# Reading a minibinder's interface with a BrnT family toxin

The starting design is a 90-residue helical minibinder, set against a BrnT family toxin from an Omnitrophica bacterium.

Target sequence: MRIKGFDWNRWNIEHIDRHSVTPQEVEEACYNQPISRKTKNGLYIVYGQTDAGRYLFIVVRYNPQGIVYVITARIMTKKEQIYYHKRR

Starting design: HEEEFEDEEEELDEDELASIAQALLDAVQEFAAAVRKGEEGEEMFRRFLEGDVSMIVAFFREHFESFSPSQRRIAKEAIEILERLARRLQ

The binder's acidic opening loop lies along the target's N-terminus and the strand around R37. Helix 1 crosses the target's sheet near I45 and F57 and reaches H15. Helix 2 meets the target's R10 and W11, while helix 3 rests by its L43 and R61.

All structures and outcomes here come from computer prediction, and real binding may differ. Each mutant is built on the best design so far, called the template, and compared with it.

## Helix 1 and the target's sheet

For E4D+E16A+E30D, we'd expect binding on par with the starting design's, so the template stays. The binder's shorter D4 and D30 keep their salt bridges to the target's R2 and R18. A16 gives up the bridge to the target's R37, with no net cost apparent in this combination.

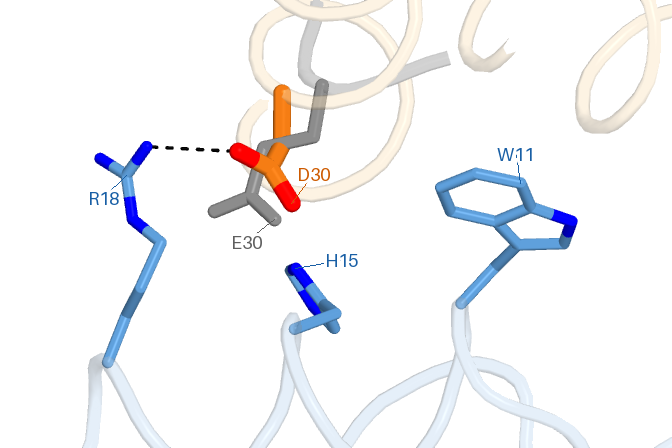
E30D beside the target's W11, H15 and R18, with the old side chain gray, the new one orange and target residues blue. Here and below, any dashes link polar atoms that lie close in one sampled model; the text goes by what most predictions agree on, which may be fewer bonds.

The E3R+A23R+A58E mutant's predicted grip is looser. The binder's R3 gains backbone hydrogen bonds, and E58 stays at the fringe. Its R23 packs on the target's F57 and pairs with E80, but also brings a positive charge close to R74. That repulsion may offset the gains, as may the lost hydrogen bond between binder D26 and target H19.

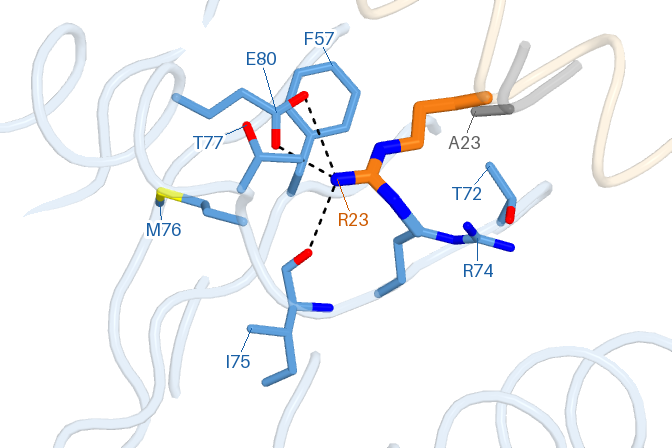
A23R among the target's F57, R74, I75 and E80.

Here's what E2N+I20L+R47L does in the model: it raises affinity, and this mutant becomes the template. Binder positions 2 and 47 have little contact before or after. L20 keeps the packing on the target's I45 and also reaches V59. Leucine branches farther from the backbone than isoleucine and may fit this hydrophobic patch better, though the three changes share the credit.

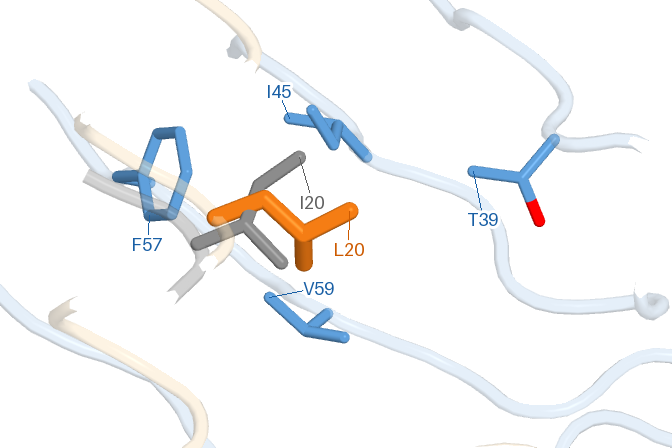
I20L over the target's I45, F57 and V59.

Once L20K+A34L+D52H is introduced, the predicted interaction weakens sharply. No reliable pose emerges, so explanations rest on the template. Lysine would put a charge against the target's I45 and V59, leucine could crowd its W11, and histidine would forfeit the salt bridge to its R61.

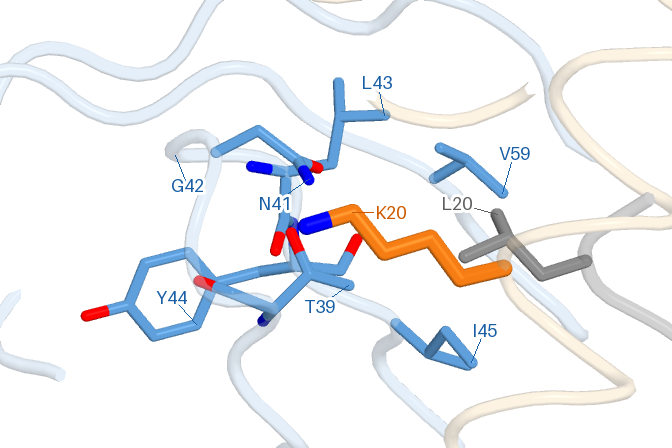
L20K laid onto the template's pose, near the target's L43, I45 and V59.

## Helix 3 and the loop around the target's N41

Taken together, D52R+F59D+E62L appears to strongly disfavor binding in the model. The binder's R52 loses the salt bridge to the target's R61, which now carries the same charge. D59 drops the aromatic packing on the target's L43, and L62 loses the polar links to its K40 and N41. Helix 3 is probably left with too little to hold it.

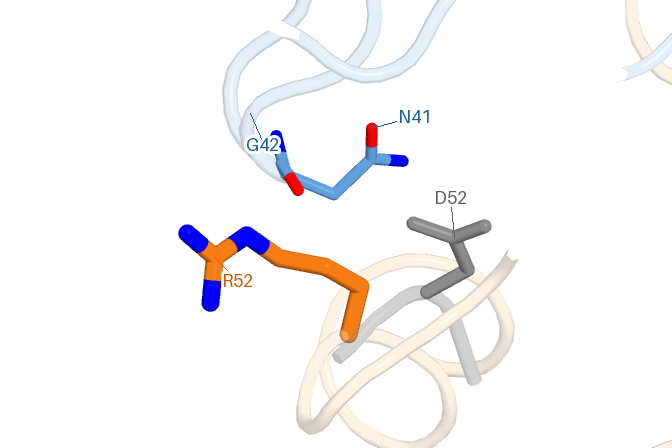
D52R near the target's N41 and G42, with the old binder laid onto the new pose.

## Helix 1, from the target's Y83 to its H15

For E16I+A27G+E30D, we'd expect weaker binding than the template's. The binder's I16 still packs on the target's Y83 but cannot hydrogen-bond to it or pair with R37. D30 trades a hydrogen bond to the target's H19 for a salt bridge to R18. G27 makes little contact, though glycine may loosen the helix.

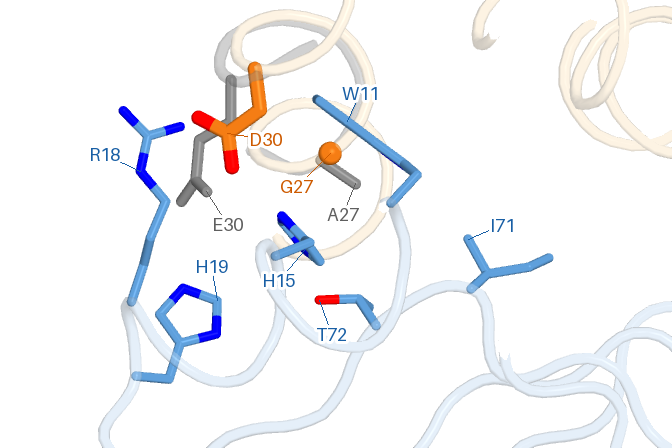
E30D and A27G near the target's W11, H15, R18 and H19.

The E16K+E30N+F31Y mutant's modelled grip is looser than the template's. The binder's K16 keeps only its packing on the target's Y83, while N30 hydrogen-bonds to the target's H15 and R18. Y31 loses the packing that phenylalanine made on the target's W11, perhaps because the added hydroxyl fits poorly there.

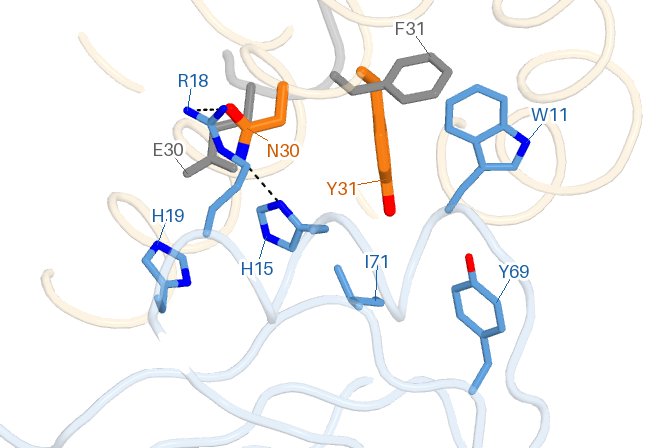
E30N and F31Y beside the target's W11, H15, R18 and I71.

Here's what N2Y+L20F+A58N is predicted to do: it lowers affinity. The binder's Y2 and N58 contribute little contact. F20 spreads onto the target's T39 and L43 as well as I45 and V59, yet binder E62 loses its bonds to the target's K40 and N41. The larger ring may push that loop out of position, so touching more need not mean fitting better.

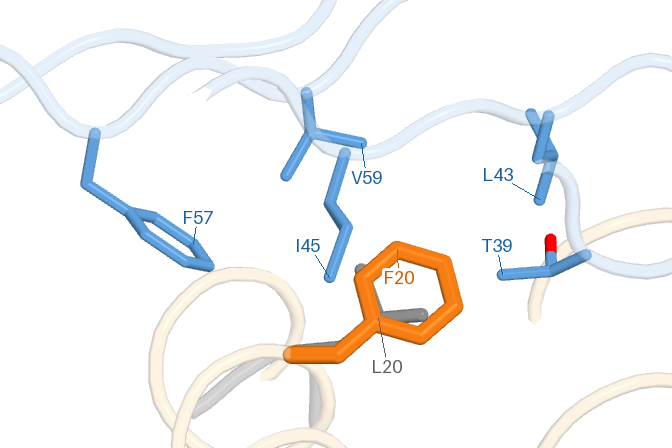
L20F among the target's T39, L43, I45 and V59.

With E16V+L20F+E30K, the computed interaction weakens greatly, and the binder finds no dependable placement. Judging from the template, valine would remove the polar bonds to the target's R37 and Y83, and lysine would bring a like charge near its R18. The bulky F20 may add to the strain.

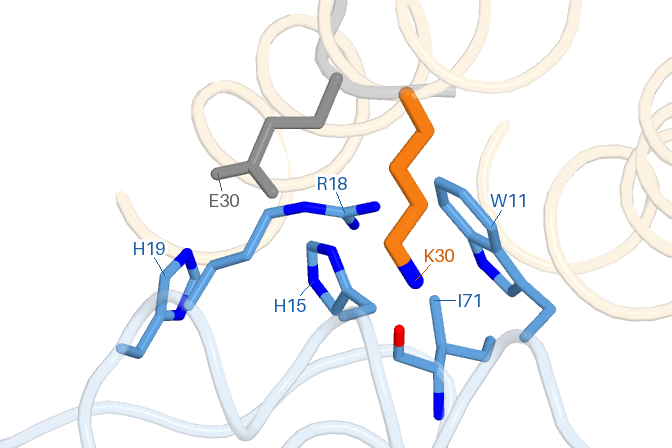
E30K laid onto the template's pose, near the target's H15, R18 and H19.

As a set, E6L+E16Q+E30G appears binding-neutral in the prediction, and the template is kept. The binder's L6 only grazes the target, and G30 gives up the hydrogen bonds to the target's H15 and H19. Q16 hydrogen-bonds to the target's Y47 and Y83, while binder E10 takes over the salt bridge to R37. These gains and losses may cancel.

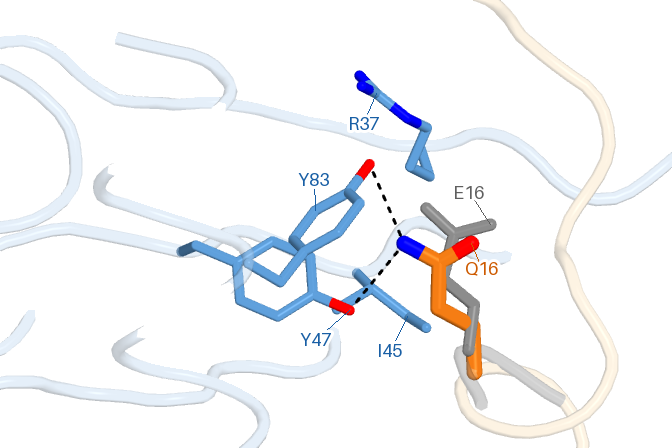
E16Q beside the target's R37, Y47 and Y83.

For L12F+D15E+E30S, we'd expect binding to fall below the template's. The binder's F12 covers more of the target, adding R37, K38 and T39, and E15 keeps the bridge to the target's K79. S30 loses the bonds to the target's histidines, but G30 did too without a net penalty, so the contacts don't settle the cause.

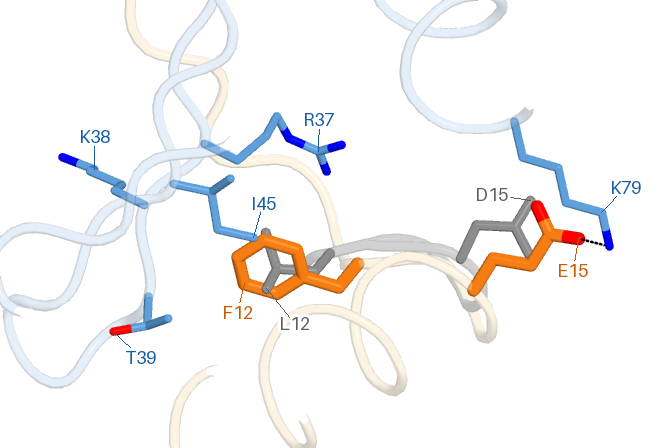
L12F and D15E near the target's R37, T39, I45 and K79.

## Where helices 1 and 3 meet the target

The E16Q+E30D+D52T mutant's predicted grip is tighter, making it the new template. The binder's Q16 again bonds to the target's Y47 and Y83. D30 packs against the target's W11, H15 and R18, with a hydrogen bond to H15 and a salt bridge to R18.

The binder's T52 replaces the salt bridge to the target's R61 with a hydrogen bond and adds packing on I71. Threonine's hydroxyl and methyl plausibly suit this mixed polar and hydrophobic spot. It is the only change here not tried before, but none is tested alone.

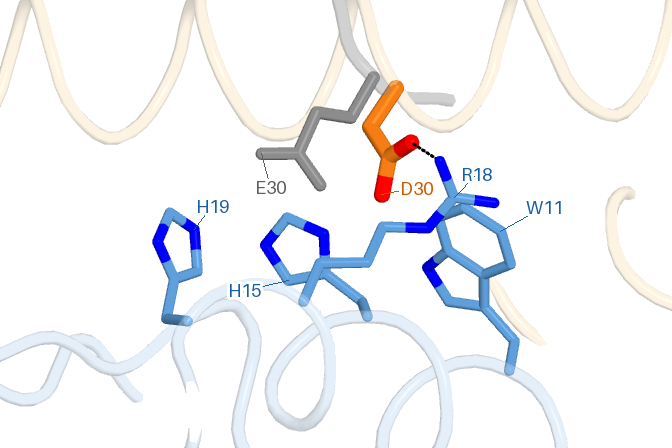
E30D against the target's W11, H15, R18 and H19.

Here's what E6L+D7R+L24W does in the model: it lowers affinity steeply. The binder's L6 loses a salt bridge to the target's R87, and R7 loses the hydrogen bond to the backbone of its M1. W24 packs on the target's L43, V59 and I71, which leucine only brushed. However, the pose shifts and binder F59 leaves the target's T39 and L43, suggesting that tryptophan acts as a wedge.

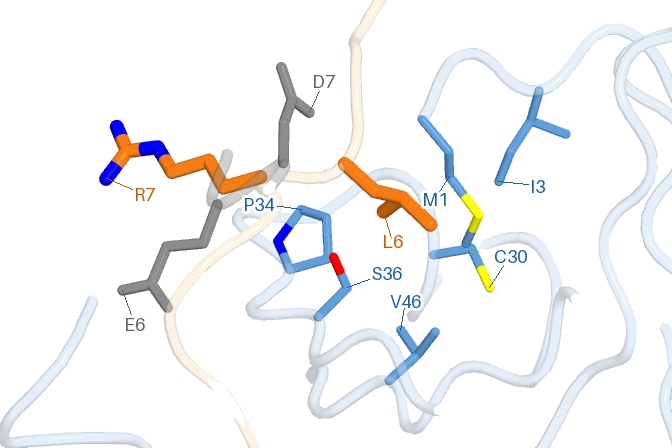
E6L and D7R near the target's M1, I3, P34 and S36, with the old binder laid onto the new pose.

Once L20I+L24Y+F59N is introduced, the predicted interaction is far weaker, with no trustworthy pose. The binder's I20 restores the residue that did not reach the target's V59, Y24 could crowd the sheet, and N59 removes the ring that lay on the target's T39 and L43. Any of these might contribute.

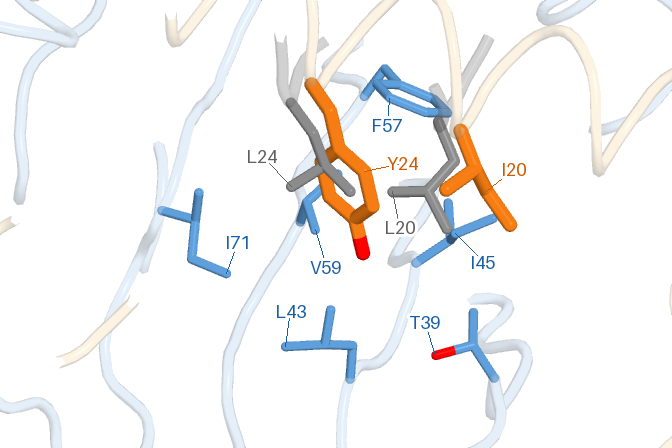
L20I and L24Y by the target's L43, I45, V59 and I71.

In combination, E3N+D7G+F59L appears to disfavor modelled binding. The binder's N3 picks up the backbone hydrogen bond to the target's M1 that G7 gives up. L59, though hydrophobic, no longer packs on the target's T39 and L43, which suggests that this position needs the reach of phenylalanine.

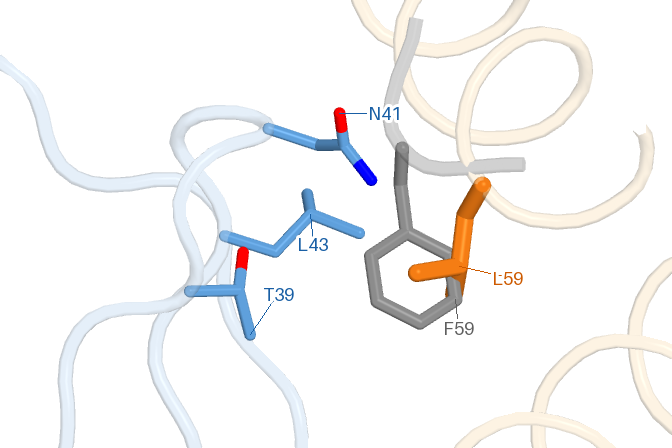
F59L beside the target's T39, N41 and L43.

For S19R+L24E+K37D, we'd expect much weaker binding, and no convincing pose is found. In the template, the binder's small S19 sits against the target's F57 and hydrogen-bonds to E80, a space that arginine may overfill. E24 would place a charge by the target's hydrophobic L43, V59 and I71. Binder position 37 had no stable contact to lose.

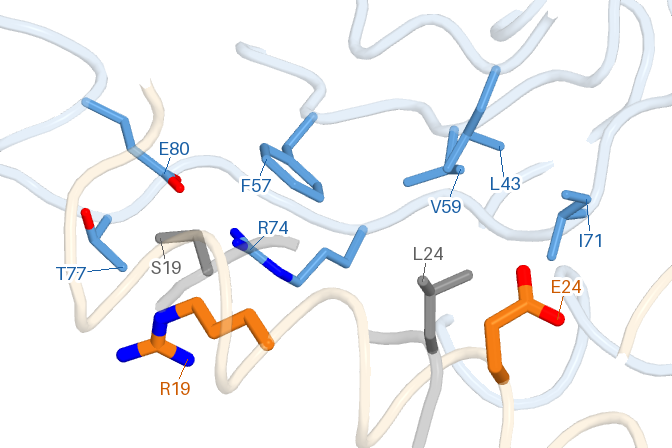
S19R and L24E near the target's L43, F57, V59 and E80.

## The whole interface

The best design carries E2N+I20L+R47L and E16Q+E30D+D52T. It is predicted to bind far better than the starting design, with a confidently modelled interface.

Final design: HNEEFEDEEEELDEDQLASLAQALLDAVQDFAAAVRKGEEGEEMFRLFLEGTVSMIVAFFREHFESFSPSQRRIAKEAIEILERLARRLQ

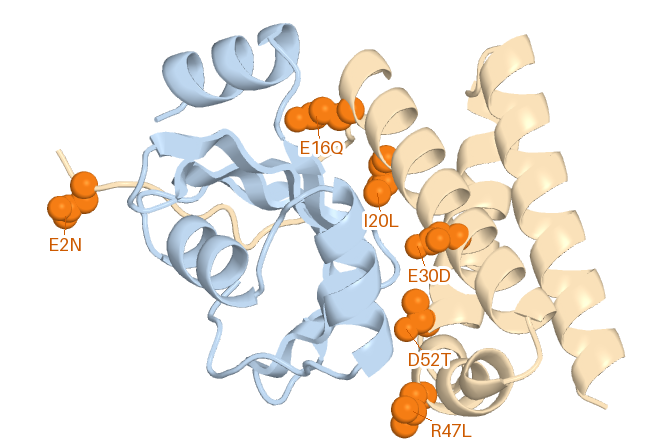
The final complex, with the target pale blue, the binder pale orange and the side chains that differ from the start as orange spheres.

Since every mutant combines changes, preferences at single positions are inferences. The predictions favor a hydrophobic center of moderate size: binder L20 on the target's I45 and V59, L24 beside it, and F59 on the target's T39 and L43. Binder M55 also covers the target's L43, while F31, A34, M44 and F48 surround its W11.

Around that center, they favor polar side chains matched to their neighbors: binder Q16 for the target's Y47 and Y83, a small S19 for its E80, and T52 for its R61 and I71. D30 suits the target's H15 and R18, although that position can tolerate less contact. The binder's acidic E6, E10, D15, E40 and E62 pair with the target's R87, R37, K79, R10 and K40, respectively.

The predictions argue against charges or aromatic rings at binder positions 20 and 24, smaller side chains at 59, and positive charges near the target's R18, R61 or R74.